# A nanobody against Bacillus Group-specific protein, one side chain at a time

A phenylalanine sat on a loop of our target, Group-specific protein from Bacillus, with two acidic residues just before it and a leucine and an isoleucine just after. That loop, the neighbouring strands and a second loop bearing a glutamate made up the site for a 117-residue nanobody. Every structure and change in binding described here came from computer prediction, and none was observed in an experiment.

The target sequence was: MDIRYDRYELLELFESEPEDFLIEGAGVYLYRKMDQLGFKVIMIMSVYENTIKLSLSYNEGCVFDVNMEFVERVYTRNEALHIQCSEEKKAIEVRFKPHFAINIREF

The starting nanobody was: QWQLVESGGGLVQAGGSLRLSCTASGFTFSKAYMGWYRQTAGNEREWVAFIGPRGYTKYADSVKGRFTISRDNAKNTVYLQMNSLKPEDTAVYYCAARSWINYPNSWGQGTPVTVSS

Predicted complex (target, then binder):
Amino acid sequence: MDIRYDRYELLELFESEPEDFLIEGAGVYLYRKMDQLGFKVIMIMSVYENTIKLSLSYNEGCVFDVNMEFVERVYTRNEALHIQCSEEKKAIEVRFKPHFAINIREF
Amino acid sequence: QWQLVESGGGLVQAGGSLRLSCTASGFTFSKAYMGWYRQTAGNEREWVAFIGPRGYTKYADSVKGRFTISRDNAKNTVYLQMNSLKPEDTAVYYCAARSWINYPNSWGQGTPVTVSS
Repeated sequence: MDIRYDRYELLELFESEPEDFLIEGAGVYLYRKMDQLGFKVIMIMSVYENTIKLSLSYNEGCVFDVNMEFVERVYTRNEALHIQCSEEKKAIEVRFKPHFAINIREF
Repeated sequence: QWQLVESGGGLVQAGGSLRLSCTASGFTFSKAYMGWYRQTAGNEREWVAFIGPRGYTKYADSVKGRFTISRDNAKNTVYLQMNSLKPEDTAVYYCAARSWINYPNSWGQGTPVTVSS
């Protein structure tokens, strides 16, 4: 039911603890990271509502913004973030190295 | 500019009920995370209830089973139904909101609730 994720995988990838989005324990977490080109990735993960808002910005300008529903799993692999919806063909990959790159499947 | 306006506070005897309302303007309410906090003199605000955009709710242990948070997206309003009130529920109650957009938490001005024994 909840988004399946590993707190330590995300800590390793984002290199920071998440922020609680409004209240502690409600399962809404804000992850952010800037790459060496100055792009900023923001992921707001709502574990109990199975949603993710993912955005990429540069110099305060939003370059990319997606709202994902029915998110089933978030995991990391090869320094990339993988977001998987219950529909298997709906997925997003965000590579963190050498700089941010986003690959979207069936959205 | 986000604005949150609470109402419904007042004086009530222990065991009674009150319904607080918080009406929001200036943002997309249907995508907002909403909550109620309360504060007594000399203390930090404490979280009371939470409701997500898809209706997930969570309550502080001290109010679970007695308080119910709900939302009406058509009216841009979140409610807190407070039943079986106790003197320790006496506080100023604040509505709080945060959306998926990069805004800080927004707060109302508060509505006082006094529960007499």

Numbering ran sequentially along each chain, without an antibody scheme. That phenylalanine was target F21, and the binder's Y33 and R98 lay against it. Binder Y37, W47 and F50 gathered around target I23, while the backbone of binder residues 54 to 56 hydrogen-bonded to target E49. Each step made one mutation in the current lead, the best design up to that point, and was judged against it.

## CDR3 and the CDR2 backbone

The first step, Y103->L, gave a better predicted binder, which became the current lead. Neither tyrosine nor leucine at this CDR3 position kept a steady hold on the target in this comparison, so the contacts did not explain the gain.

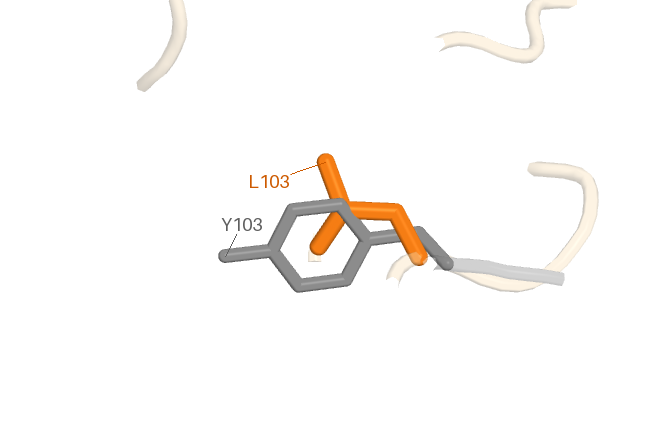
Binder mutation Y103->L, with the old side chain gray and the new one orange; target residues, blue in these close-ups, were too distant to draw. Each close-up shows one of several predicted models, with close polar atoms joined by dashes; the text follows the consensus of the predictions, so the two can differ.

With W100->H, predicted affinity decreased sharply. The CDR3 tryptophan had rested on I44, K53 and S55 in the target's strands, and the histidine variant could not be placed with confidence. A smaller, more polar ring probably could not cover the same surface. Tryptophan stayed.

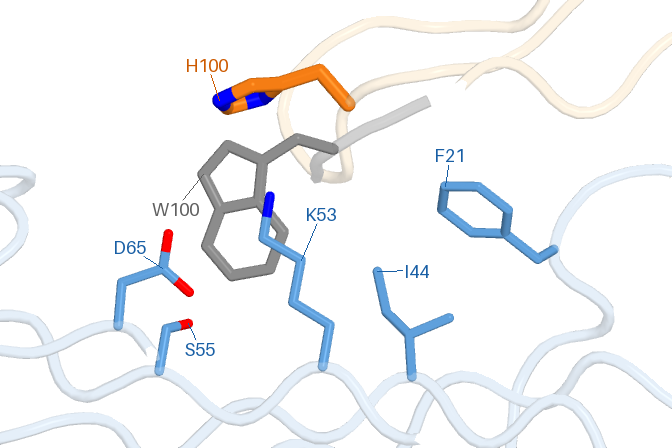
Binder mutation W100->H with target F21, I44, K53, S55 and D65.

Over in CDR2, G55->A left predicted affinity about the same and was not carried forward. The backbone hydrogen bond to target E49 survived, and binder W100 picked up a contact with target I42. There seemed to be room for a methyl group, but little reward for it.

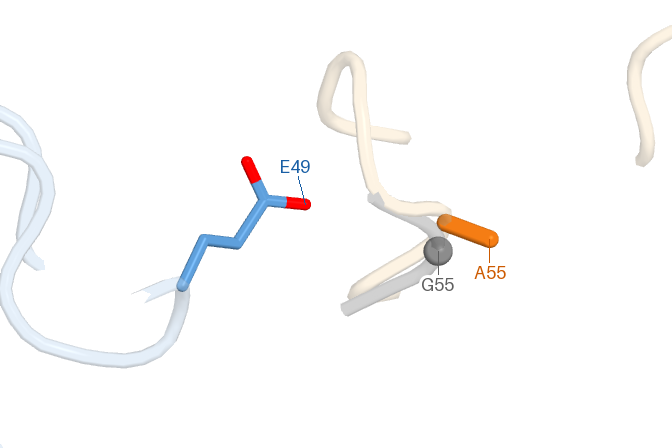
Binder mutation G55->A beside target E49.

R98->W, in CDR3, made a far poorer predicted binder and was dropped. Although close to the like charge of target R32, arginine had formed a salt bridge with target E19, lain against target F21 and hydrogen-bonded to its backbone. Tryptophan yielded no reliable complex, plausibly because a rigid, neutral ring could not reproduce that combination.

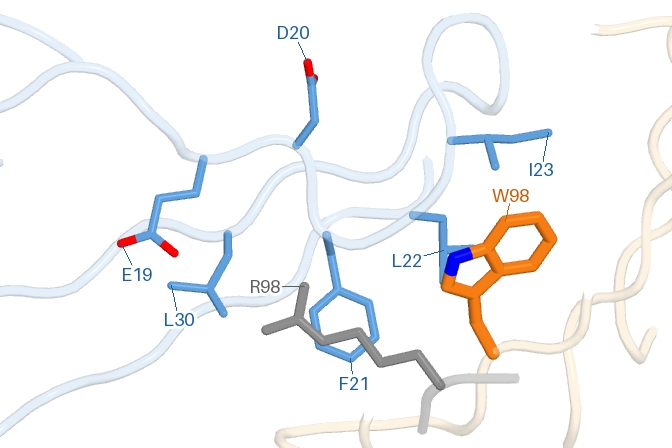
Binder mutation R98->W with target residues E19 through I23 and L30.

N105->D was also expected to hurt badly, so asparagine remained. This CDR3 residue had only grazed target F21 and L22, yet aspartate left the binding arrangement uncertain. A new negative charge near a hydrophobic patch in an acidic loop may have been costly, though such light contacts could not settle the matter.

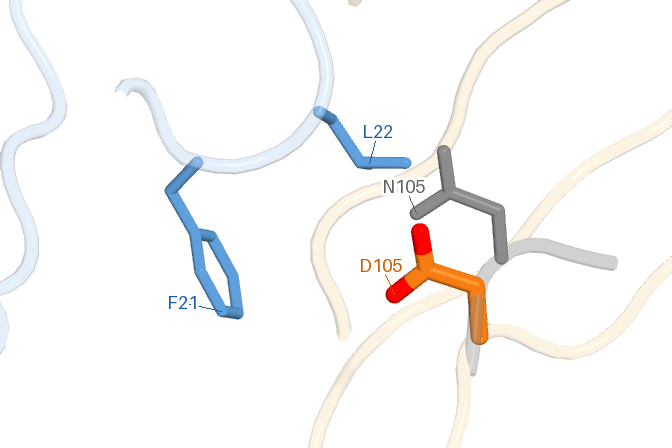
Binder mutation N105->D near target F21 and L22.

## Along the target's F21 loop

The next step, F50->Y, greatly decreased predicted affinity and was set aside. The CDR2 phenylalanine had nestled against target L22, I23 and A26, and no dependable fit emerged for tyrosine. The only addition was a hydroxyl, which suggested that the ring's tip had little room, or no suitable partner, for one.

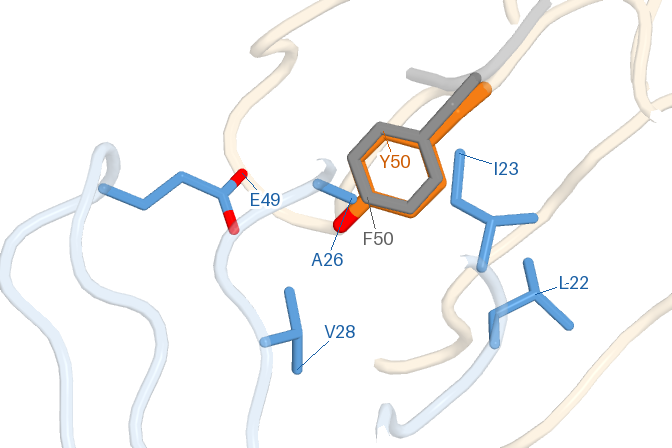
Binder mutation F50->Y with target L22, I23, A26, V28 and E49.

A much poorer predicted binder came from K58->N, leaving the current lead unchanged. The CDR2 lysine had lain across target G25 and A26, presumably using its hydrocarbon stem. The asparagine variant had no convincing placement, perhaps because a short polar amide was a poor cover for those small residues.

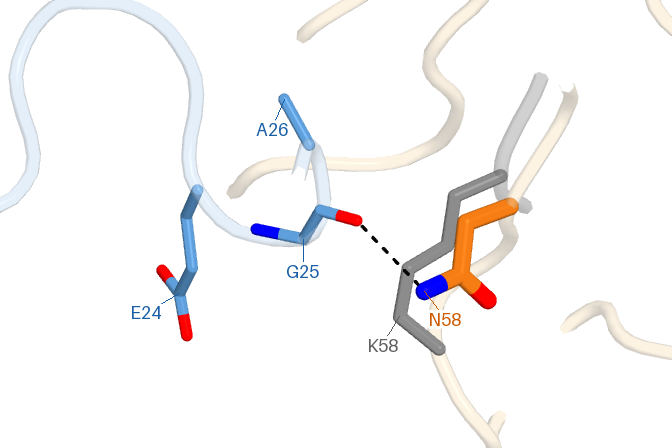
Binder mutation K58->N with target E24, G25 and A26.

F50->L was expected to hurt severely and was not kept. Where phenylalanine had met target L22, I23 and A26, leucine gave no trustworthy structure to inspect. Hydrophobic character alone was apparently insufficient. Taken with the tyrosine result, this pointed to a need for a particular size and shape.

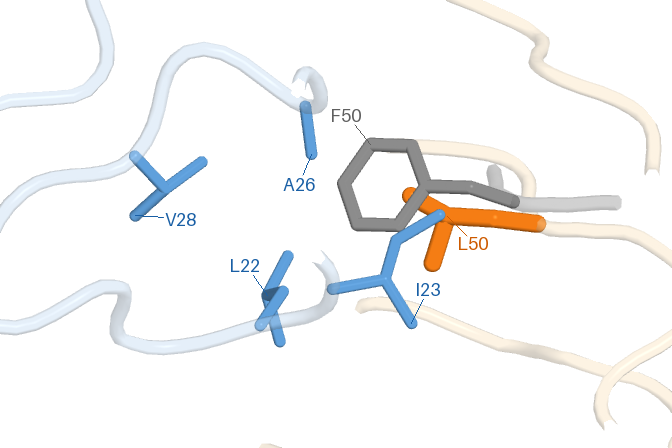
Binder mutation F50->L with target L22, I23, A26 and V28.

Predicted affinity decreased steeply with R98->K, and arginine stayed. Lysine preserved the charge that had paired with target E19, but the complex could no longer be modelled confidently. Arginine's flat, branched head, with its several hydrogen-bond donors, may have been needed to reach both target E19 and the loop's backbone.

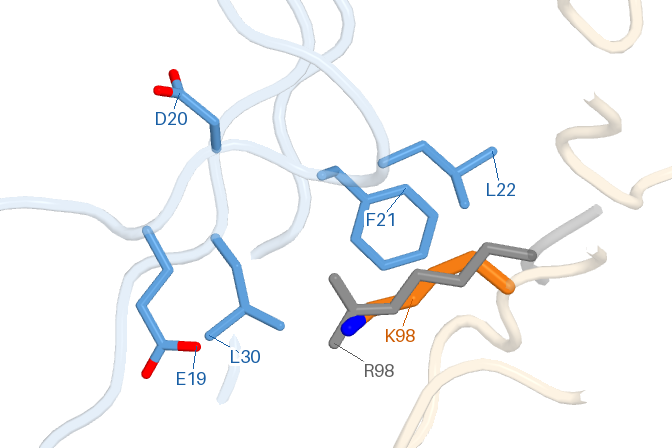
Binder mutation R98->K with target E19, D20, F21, L22 and L30.

## The base and middle of CDR3

A97->G produced a poorer predicted binder and was discarded. Both residues merely brushed target L22, but over in CDR2, binder Y56 lost its backbone hydrogen bond to target E49. Glycine may have loosened the base of CDR3 and altered how the nanobody sat.

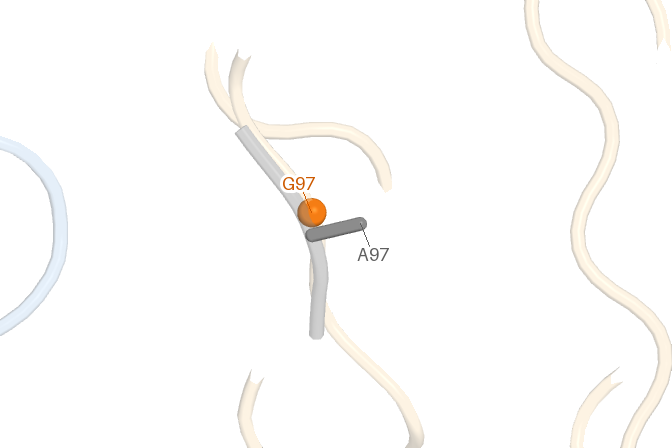
Binder mutation A97->G, with no target residue near enough to draw.

With I101->E, predicted affinity increased greatly, and the current lead now carried Y103->L + I101->E. Neither isoleucine nor glutamate made a lasting target contact, so direct interactions offered no explanation. Replacing a possibly exposed hydrophobic group might have favored a useful loop shape, or the charge might have acted at longer range.

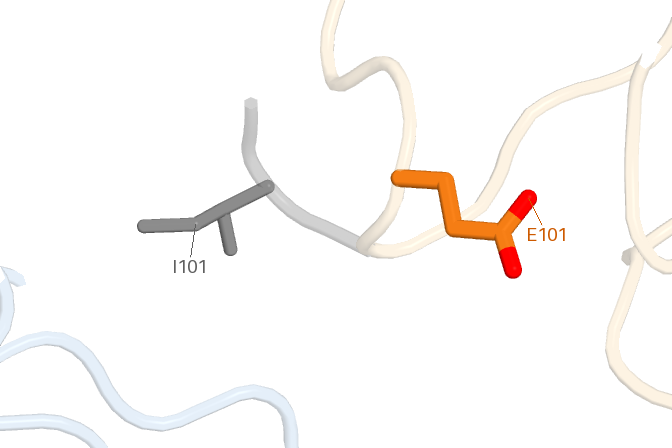
Binder mutation I101->E, with the old binder laid onto the new pose and no target residue near enough to draw.

R98->Y gave a far poorer predicted binder and went no further. In the current lead, arginine paired with target E19, hydrogen-bonded to the backbone of target D20 and leaned on target F21 and L22. The tyrosine variant's position was unresolved. Like tryptophan and lysine, it probably supplied only part of what arginine offered.

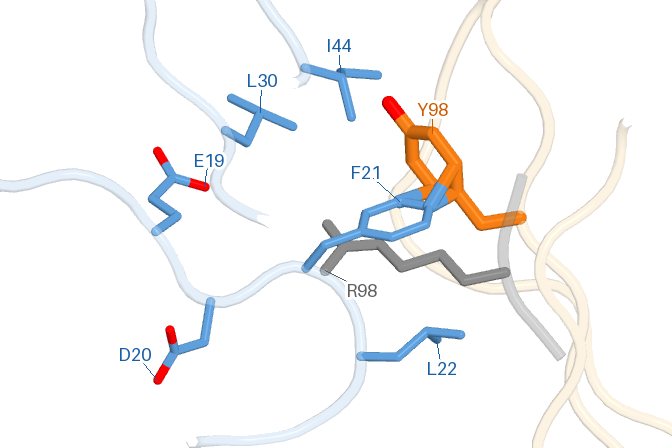
Binder mutation R98->Y with target residues E19 through L22, L30 and I44.

A large decrease in predicted affinity followed A96->Y, so alanine was retained. It had made only glancing contact with target L22, and tyrosine produced no credible arrangement of the two proteins. The bulky ring may have crowded either that target loop or the nanobody's own fold.

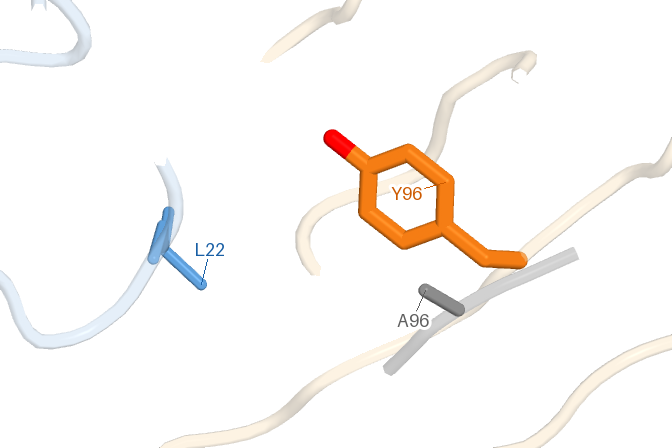
Binder mutation A96->Y beside target L22.

## The CDR1 and CDR2 face

F50->Q was expected to hurt, and phenylalanine stayed. Glutamine still touched target L22 and I23 and added a hydrogen bond to the latter's backbone, but lost target A26. Elsewhere, binder Y33 gained a hydrogen bond to target S46, and binder R98 gained one to the backbone of target F21 while losing contact with target L22. The new polar bonds apparently did not repay the lost packing, though they may explain why glutamine cost less than leucine or tyrosine.

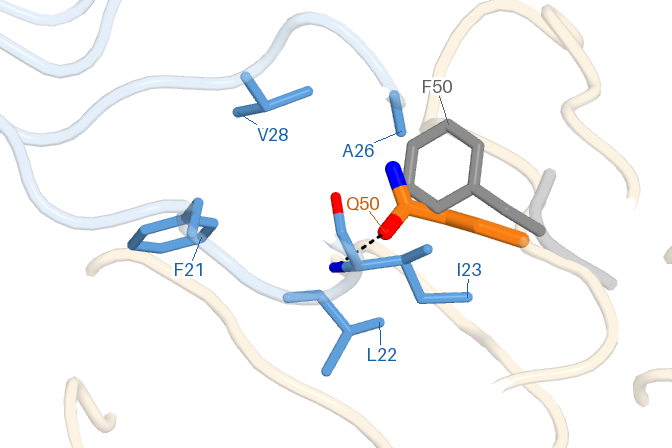
Binder mutation F50->Q with target F21, L22, I23, A26 and V28.

In CDR1, Y33->F decreased predicted affinity and was not adopted. Phenylalanine kept the contacts with target F21 and V28 and even added target S46, so lost packing was no explanation. The hydroxyl may have had a polar role, although it showed no steady hydrogen bond to the target in the current lead.

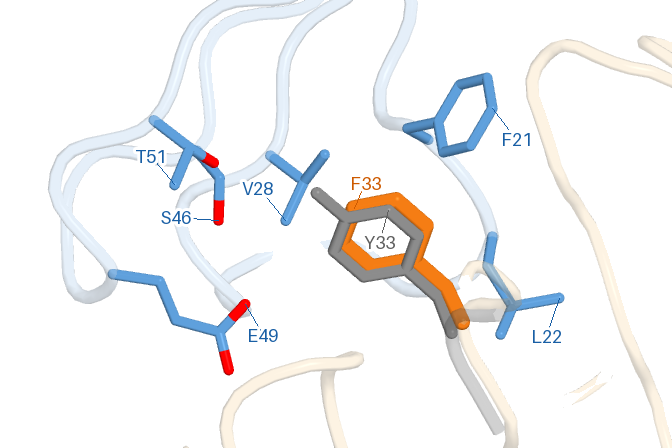
Binder mutation Y33->F with target F21, L22, V28, S46, E49 and T51.

K58->L made no appreciable difference to predicted affinity, and the current lead kept its lysine. Leucine covered target G25 and A26 just as lysine had. Set beside the asparagine result, this suggested that the position depended more on hydrocarbon surface than on positive charge.

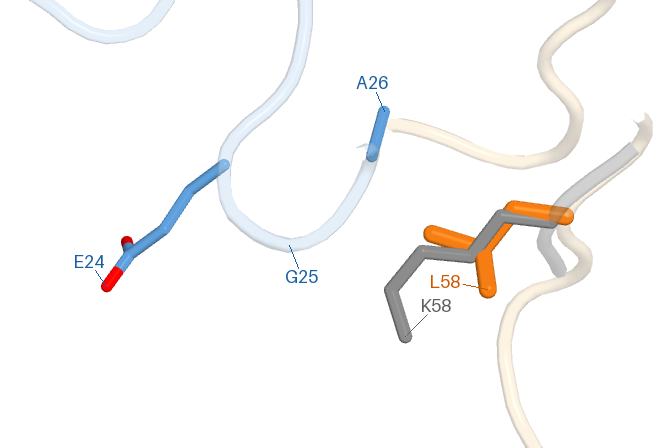
Binder mutation K58->L with target E24, G25 and A26.

R54->E was expected to help, and it joined the current lead. Glutamate still lay against target E49 and hydrogen-bonded to it through the binder's backbone. It gave up arginine's contact with target T51 and its bond to the backbone of target E49, and it sat near the like charge of target E69. Arginine's initial salt bridge with that residue was already absent before this step, but nothing in the contacts accounted for the gain.

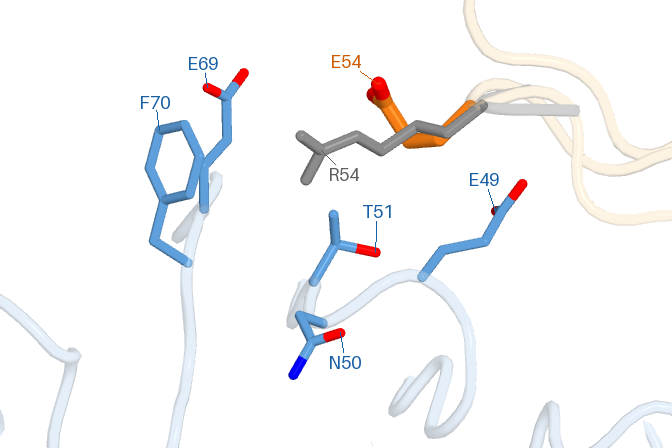
Binder mutation R54->E with target E49, N50, T51, E69 and F70.

## The whole interface

The best design overall carried R54->E + I101->E + Y103->L and was a far better predicted binder than the start. Its interface was modelled with confidence, and in it binder L103 did rest against target F21.

Its sequence was: QWQLVESGGGLVQAGGSLRLSCTASGFTFSKAYMGWYRQTAGNEREWVAFIGPEGYTKYADSVKGRFTISRDNAKNTVYLQMNSLKPEDTAVYYCAARSWENLPNSWGQGTPVTVSS

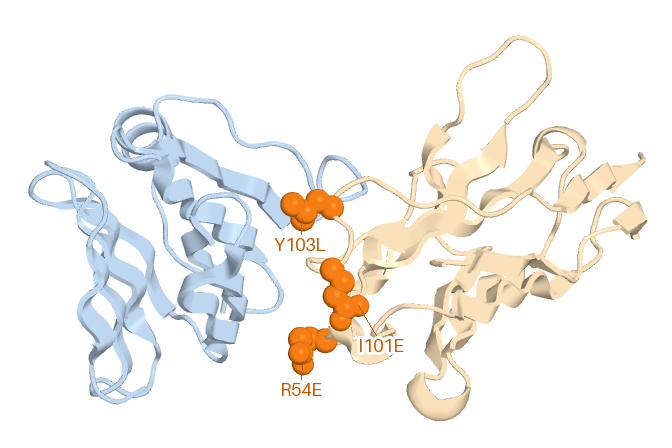
The whole final complex, with the target pale blue, the binder pale orange and the side chains that differ from the start as orange spheres.

So what did this target want? Around its F21 loop, the predictions favored tyrosine at binder position 33, phenylalanine at 50 and arginine at 98, the last combining packing, a backbone hydrogen bond and a salt bridge to target E19. They also favored tryptophan at binder position 100 over the target's strands, and the hydrocarbon of lysine or leucine at 58. Binder Y37 and W47 met target I23 but were never varied, while binder residues 54 to 56 held target E49 through their backbone, with glycine or alanine acceptable at 55.

For less evident reasons, the predictions preferred glutamate at binder position 54, leucine at 103 and, most strongly, glutamate at 101. They argued against a bulky ring at 96, glycine at 97 and aspartate at 105. They also warned against seemingly conservative swaps at the main contacts, where adding a hydroxyl, removing one or trading arginine for lysine each lowered predicted affinity.